The target is a DUF7143 domain-containing protein from Pezizomycotina.

Target sequence: MRFSSALLVAGATLISAAPIEDRQANPCFVVGSTALPKEVSDAAATLKSRVTCSATVKTIQGVPDVTEGAVSFSSINFEGKGTPLAFALDKFKTTEPLAQNDLKKFQAQLDVYTATEAGIRSVGGNFASIKVPKFFLAMQVSRIQTAQGNPPKAAGQQVDHLRDKVTKNAPREAKALLDQVATLAKTLK

Starting minibinder: MKKLFEKLKDVNKEVLFKKYPKIEKKMVEIIKENPKFEEDAKEQLVDLMIENKLTGDYKIAYKFIDENYEEIKKELEEFKKKEQ

Predicted complex (target, then binder):
């Protein structure tokens, strides 16, 4: 383990080096030069310190494999595994009681997906399909938080709002799958 | 632009009256920060509307923003020019 503030770069041992915030490289998953919308770039900046990227393994559209804790994008990649919503409903299930689900794991899955979306956008890639499991994971996180007694206060993080983002981004998904999302949005225990 | 938002179904008129100048500035920022990202801008405008309680319904807000987006952009570009 190296010491946290010492590091290299710029004579960057910490002695005369100002903190690194303005001189730090892009997040490792932002591999392209295509401009990012503000919300995406802010999320990427937040995730920079929470994730790591593989030096060798590439995933969807050439984005390095992103890992947080024990979760890597490659282990939960939706590509080629049914429709994006069908995959998400199967892969990211909660169990009863809702409050006992592993919030940290669901958050890591969401972070990994959010970082990967930023990577796709940075190379000018097609990010439409990844948004479906991403917003579904956000809804699952919000459901678990709510069941644990900590419902998000921001309107955009509330279950009903996130349900609507899932359905808006999945207009061609089967009605039965969209109905399952609606049922989950009402299941807060 | 305020008059356009008065047409929003079930708009919270008290919030519109009291908060519109701050909301308008944030809308200008969203458009400026996302000049080539129309769908991302629309989503951020909807989130702004709901967070400020102009409306509580995502589907109604999105439909309004989507249907009026070109008019919104035009009026915000005119607002931006006046500030310069």
């Amino acid at each position: 383990m190296r010491f946290s503030s010492a590091l290299l770069v710029a004579g960057a041992t910490l002695i005369s080096a100002a903190p690194i915030e303005d001189r730090q490289a892009n997040p490792c998953f932002v591999v392209g030069s295509t401009a990012l919308p503000k919300e995406v770039s802010d999320a990427a900046a937040t995730l920079k310190s929470r994730v790591t990227c593989s030096a060798t393994v590439k995933t969807i559209q050439g984005v390095p494999d992103v890992t947080e804790g024990a979760v890597s994008f490659s282990s939960i990649n939706f590509e080629g595994k049914g429709t994006p919503l069908a995959f998400a409903l199967d892969k990211f299930k909660t169990t009863e009681p809702l409050a006992q689900n592993d919030l940290k794991k669901f958050q890591a899955q969401l972070d990994v997906y959010t970082a990967t979306e930023a990577g796709i956008r940075s190379v000018g890639g097609n990010f439409a399909s990844i948004k479906v499991p991403k917003f579904f994971l956000a809804m699952q996180v919000s459901r678990i938080q709510t069941a644990q007694g900590n419902p998000p206060k921001a309107a955009g993080q509330q279950v009903d709002h996130l349900r609507d983002k899932v359905t808006k981004n999945a207009p061609r998904e089967a009605k039965a799958l969209l109905d399952q999302v609606a049922t989950l949005a009402k299941t807060l225990k | 632009m305020k008059k356009l938002f008065e047409k929003l179904k079930d708009v919270n008129k008290e919030v519109l009256f009291k908060k519109y100048p701050k909301i308008e500035k944030k809308m200008v920022e969203i458009i400026k920060e996302n000049p080539k990202f129309e769908e991302d801008a629309k989503e951020q405008l909807v989130d702004l509307m709901i967070e400020n309680k102009l409306t509580g319904d995502y589907k109604i807000a999105y439909k309004f923003i989507d249907e009026n987006y070109e008019e919104i952009k035009k009026e915000l570009e005119e607002f931006k020019k006046k500030e310069q």

All structures and binding effects here come from computation, not measurement.

## Mutant 1: aspartate 40 to phenylalanine

Relative to the starting design, this mutation weakened the predicted interaction. Asp40, in binder helix 3, had rested against target Pro37 and formed a salt bridge with target Arg121. Phenylalanine cannot pair with that arginine, a likely cost, though the mutant's placement was too uncertain to read new contacts.

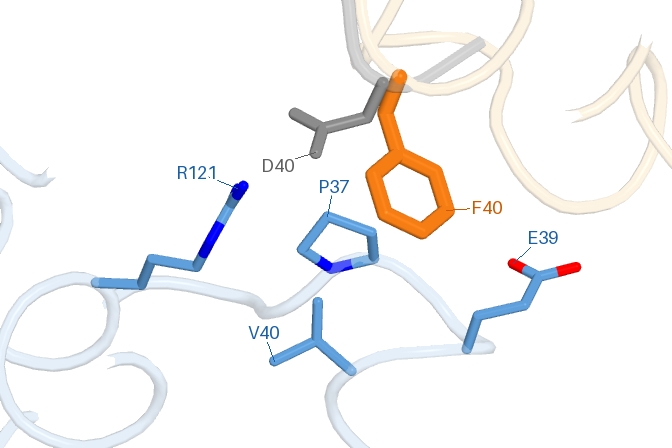
Aspartate 40 (old side chain, gray) to phenylalanine (new, orange), with target Pro37, Glu39, Val40 and Arg121 (blue). In every panel, a dashed line is a polar contact in that particular model; the description keeps to bonds found in a majority of the models.

## Mutant 2: aspartate 40 to glutamate

What this mutation did to predicted binding was reduce it sharply, leaving no reliable bound arrangement. Glutamate keeps the charge but adds a methylene, so the site by target Pro37 and Arg121 seemed sensitive to reach as well.

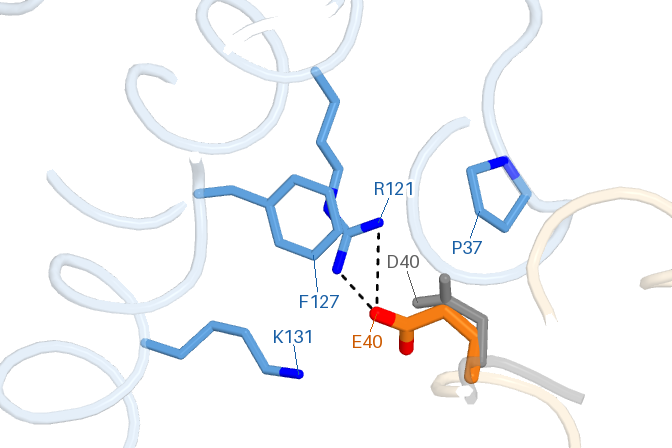
Aspartate 40 to glutamate, with target Pro37, Arg121, Phe127 and Lys131.

## Mutant 3: aspartate 40 to serine

The model estimated that serine greatly diminished binding, and could not place the binder with confidence. Serine is short and polar but neutral, which suggests that target Arg121 needed both aspartate's charge and its length.

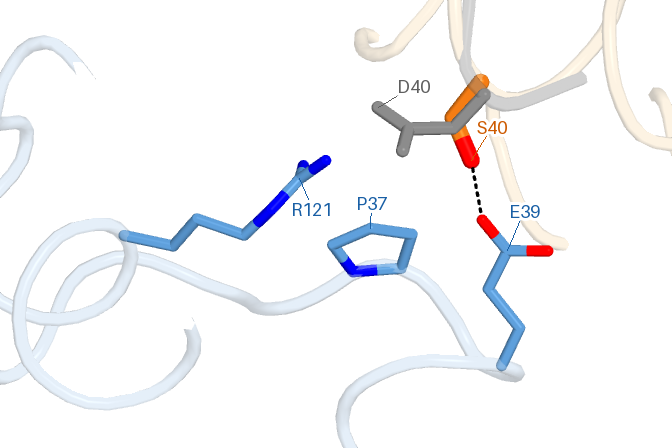
Aspartate 40 to serine, with target Pro37, Glu39 and Arg121.

## Mutant 4: aspartate 40 to tryptophan, glutamine 44 to lysine

Taken together, these mutations appeared to strongly disfavor predicted binding. Binder Gln44 had lain against target Glu39, which a lysine could in principle attract, but no dependable complex emerged. Losing the bridge to target Arg121 may have hurt, although neither mutation was tested alone.

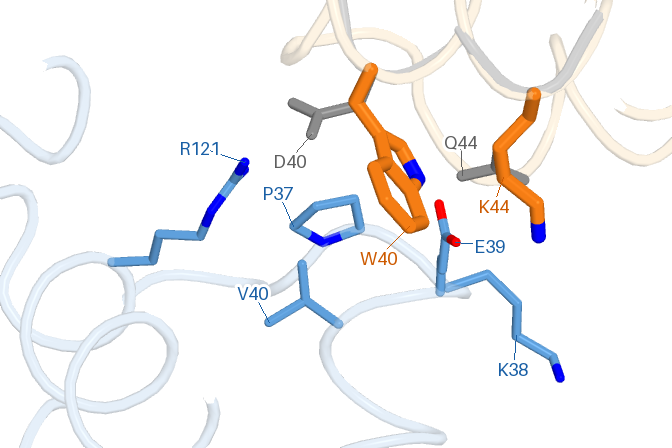
Aspartate 40 to tryptophan and glutamine 44 to lysine, overlaid on the earlier pose, with target Pro37, Glu39 and Arg121.

## Mutant 5: tyrosine 58 to phenylalanine

Versus the running best, still the starting design, this mutant was predicted to bind better and was carried forward. In binder helix 4, both rings sat against target His161, Asp164, Lys165 and Lys168. Removing the hydroxyl may have spared a polar group from partial burial while preserving the packing.

Elsewhere, binder Phe37 and Asp40 reached target Phe127, and Asp40 paired with target Lys131. Contacts with target Ala35 and Lys38 were lost.

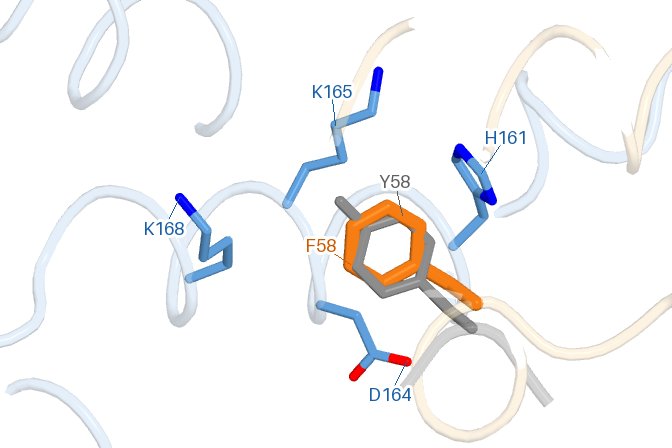
Tyrosine 58 to phenylalanine, with target His161, Asp164, Lys165 and Lys168.

## Mutant 6: asparagine 34 to leucine, glutamate 43 to tryptophan

Relative to the running best, this pair made the predicted interaction far weaker. Binder loop residue Asn34 had only grazed target Pro37. Binder Glu43 had been much more engaged, forming salt bridges with target Lys131 and Lys165, touching Phe135 and hydrogen bonding to Asn169. A bulky neutral ring among those lysines is the likelier culprit, but the mutations were not separated and the new geometry was unresolved.

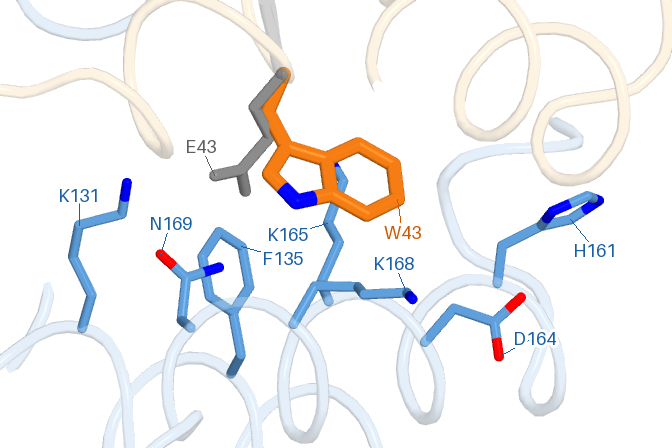
Glutamate 43 to tryptophan, with target Lys131, Phe135, Lys165 and Asn169.

## Mutant 7: lysine 59 to phenylalanine

The effect on predicted binding was an improvement, so Phe59 joined Phe58 in the running best. Binder Lys59 had leaned on target Asp164, whereas the ring also covered Thr167 and Lys168. Such polar residues still offer methyl and methylene groups, which probably suited a flat nonpolar partner.

The binder also shifted, recovering its contacts with target Ala35 and Lys38 while giving up those with Phe127 and the bridge from its own Asp40 to target Lys131.

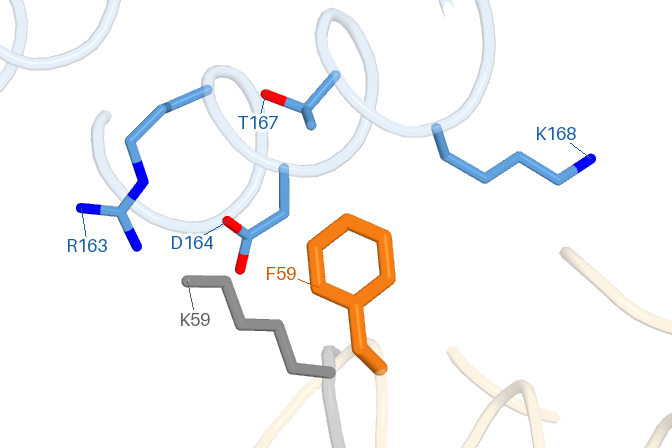
Lysine 59 to phenylalanine, with target Arg163, Asp164, Thr167 and Lys168.

## Mutant 8: glutamate 39 to valine

By the model's estimate, this mutation diminished binding. The binder's Glu39, in helix 3, had formed a salt bridge with target Lys168. Valine merely brushed target Lys131 and Lys168, presumably lacking the reach and charge to engage them.

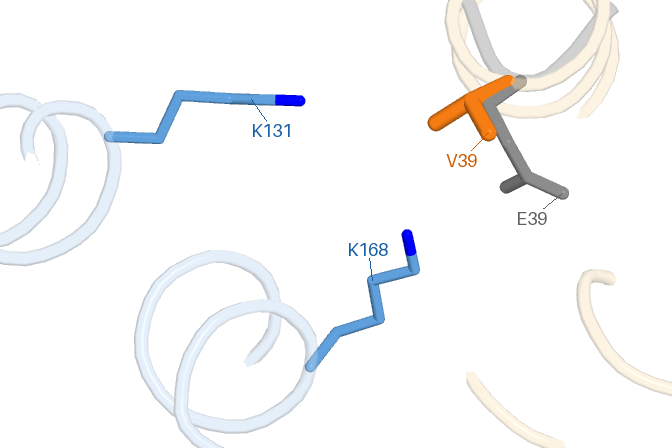
Binder glutamate 39 to valine, with target Lys131 and Lys168.

## Mutant 9: lysine 80 to leucine

Taken on its own, this mutation appeared roughly neutral for predicted binding and was not kept. Neither side chain at this helix 4 position made lasting contact with the target, which fits the result.

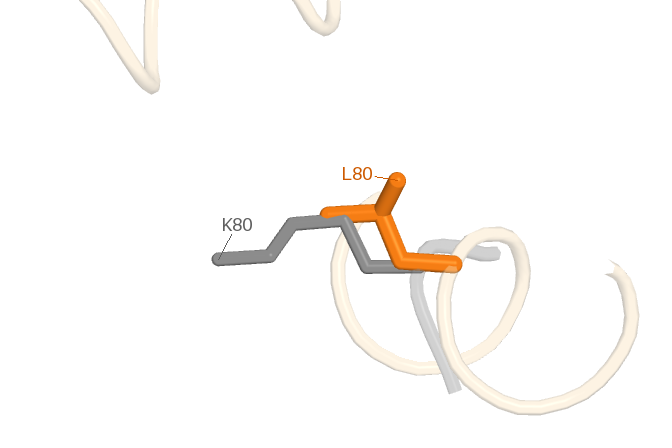
Lysine 80 to leucine, with no target residue near enough to draw.

## Mutant 10: phenylalanine 58 to leucine

Versus the running best, this mutant was expected to bind far worse, and its position on the target was uncertain. Leucine is hydrophobic too, so the patch of target His161, Asp164, Lys165 and Lys168 seemed to need the broad, flat face of a ring.

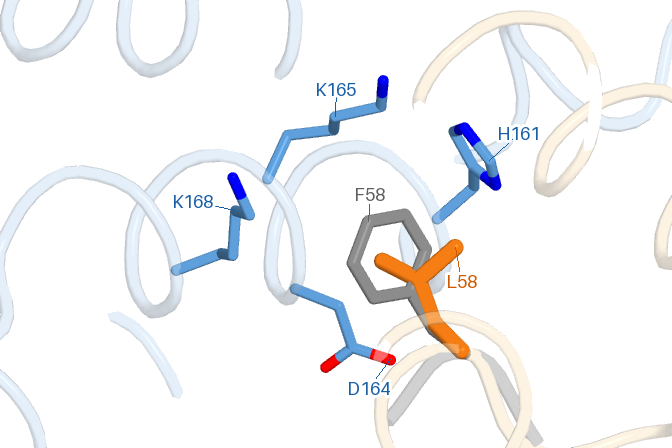
Phenylalanine 58 to leucine, with target His161, Asp164, Lys165 and Lys168.

## Mutant 11: glutamate 43 to aspartate, isoleucine 60 to lysine

These mutations made the predicted interaction stronger, and both entered the running best. Binder Asp43 kept the salt bridges that Glu43 had by then formed with target Lys131 and Lys168, while position 60 had no persistent target contact before or after. Binder Ile50 gained packing against target His161, and binder Glu39 lost its bridge to target Lys168.

The shorter acid may have let helix 3 settle closer, but neither mutation can be credited separately.

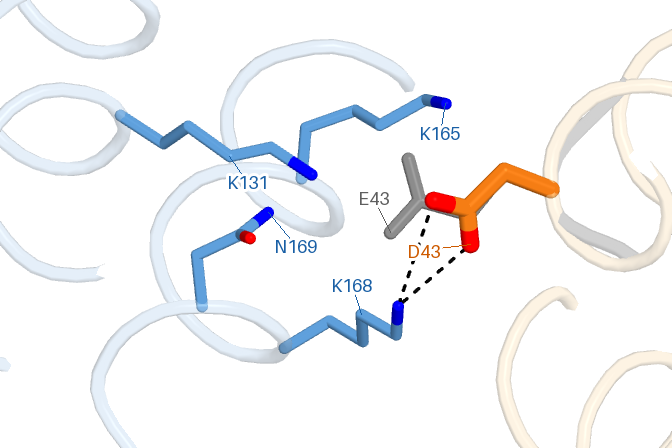
Glutamate 43 to aspartate, with target Lys131, Lys165, Lys168 and Asn169.

## Mutant 12: glutamate 33 to aspartate, glutamine 44 to methionine

What this pair did to predicted binding was cut it severely. Glu33, in binder helix 2, had lain against target Lys38, and binder Gln44 against target Glu39. Shortening the first or removing the second's polar amide could have hurt, but there was no trustworthy complex to tell which.

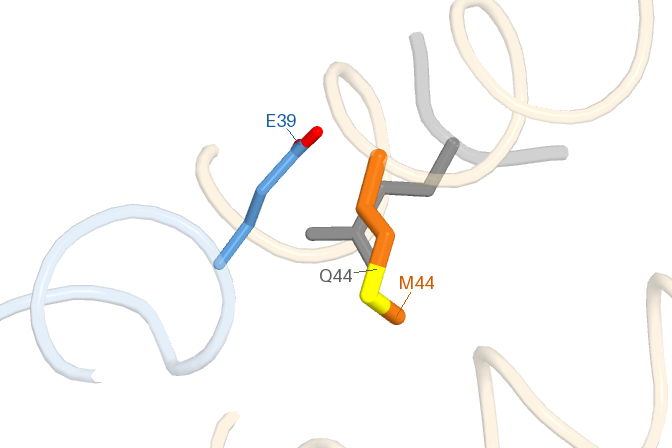
Glutamine 44 to methionine, overlaid on the earlier pose, with target Glu39.

## Mutant 13: tyrosine 62 to tryptophan

The model estimated a large loss of binding here. Tyr62, in binder helix 4, had rested on target Lys168. The larger indole may not have fitted, or the hydroxyl may have mattered; the mutant's placement was too doubtful to say.

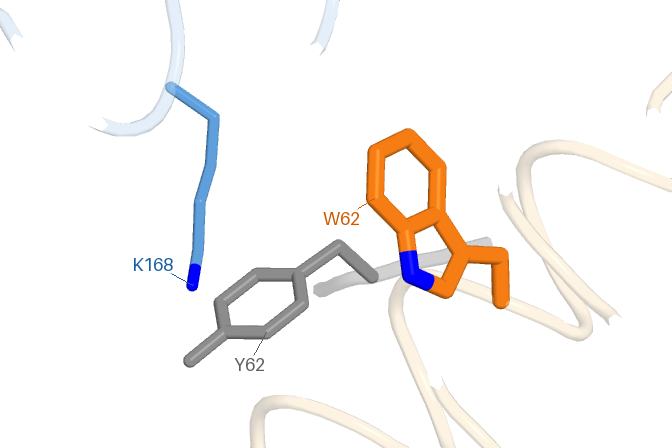
Tyrosine 62 to tryptophan, overlaid on the earlier pose, with target Lys168.

## Mutant 14: isoleucine 50 to threonine

By itself, this mutation appeared to strongly disfavor modelled binding. Binder Ile50 had packed against target His161, which the smaller, more polar threonine hardly reached. Binder Glu51 also lost its hydrogen bond to the backbone of target Ala155, suggesting that isoleucine helped seat this stretch of helix 3.

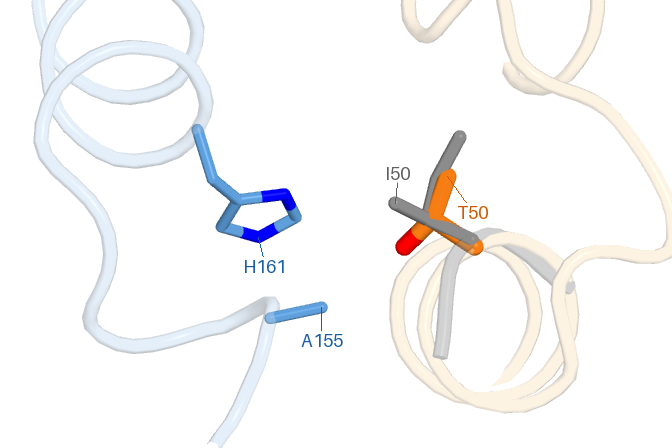
Isoleucine 50 to threonine, with target Ala155 and His161.

## Mutant 15: aspartate 47 to threonine, phenylalanine 58 to asparagine

Against the running best, this mutant was predicted to bind far worse, with no well-defined complex. Binder Asp47, despite lying near the like-charged target Glu39, had hydrogen bonded to target His161 and paired with Lys165. Its charge and the binder's Phe58 ring disappeared together, so their shares of the loss are unknown.

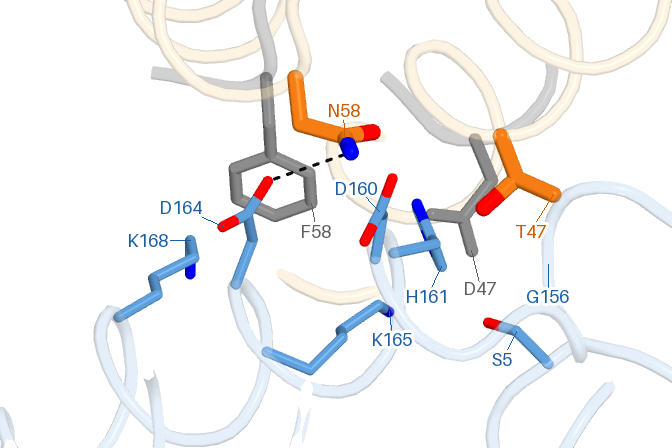
Aspartate 47 to threonine and phenylalanine 58 to asparagine, with target His161, Asp164, Lys165 and Lys168.

## Mutant 16: phenylalanine 59 to asparagine

Relative to the running best, asparagine made the computed interaction weaker. The ring had spanned target Asp164, Thr167 and Lys168, while asparagine only skimmed Asp164. This supports the idea that surface coverage was what phenylalanine had added over lysine.

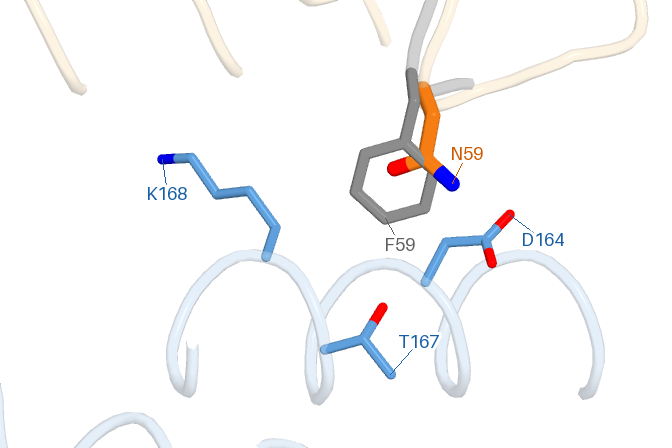
Phenylalanine 59 to asparagine, with target Asp164, Thr167 and Lys168.

## Mutant 17: phenylalanine 58 to aspartate

The effect on predicted binding was a steep reduction, and the binder could not be reliably placed. Aspartate removed the ring that had lain against target His161, Lys165 and Lys168, and may also have repelled target Asp164.

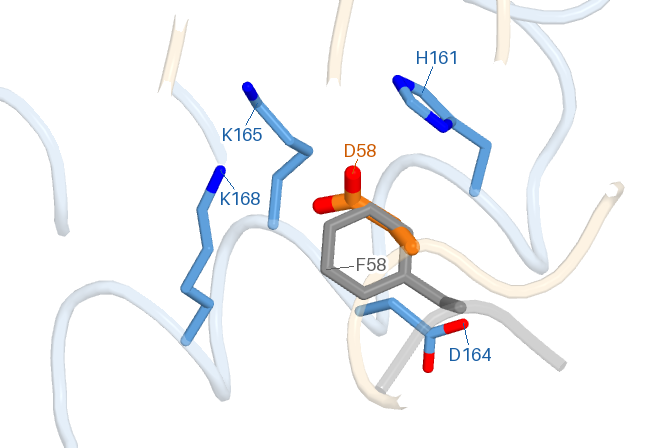
Phenylalanine 58 to aspartate, with target His161, Asp164, Lys165 and Lys168.

## What this target wants from a binder

The best design was mutant 11, which combined tyrosine 58 to phenylalanine, lysine 59 to phenylalanine, glutamate 43 to aspartate and isoleucine 60 to lysine. It was predicted to bind far better than the start, through a confidently modelled interface.

Final sequence: MKKLFEKLKDVNKEVLFKKYPKIEKKMVEIIKENPKFEEDAKDQLVDLMIENKLTGDFFKAYKFIDENYEEIKKELEEFKKKEQ

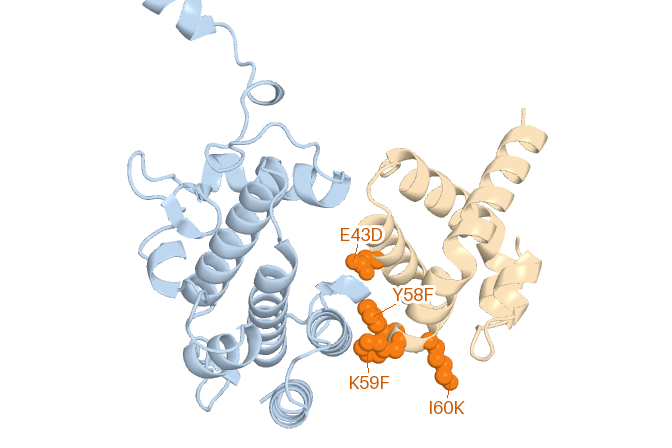
The final complex, with the target pale blue, the binder pale orange and the mutated side chains as orange spheres.

On binder helix 4, the predictions favored aromatic rings against the target helix spanning His161 to Lys168: phenylalanine at 58 and 59, and tyrosine at 62. On helix 3, they favored short acids facing the target's positive charges, with Asp40 at Arg121, Asp43 at Lys131 and Lys168, and Asp47 at Lys165, although 43 and 47 were only changed in double mutants. They also favored hydrophobic Ile50 against target His161.

The predictions argued against replacing binder Asp40, even with glutamate, and against non-aromatic residues at 58, asparagine at 59, tryptophan at 62, threonine at 50 and valine at 39. Matching charge or hydrophobicity was often insufficient, as side-chain length and shape seemed to matter too.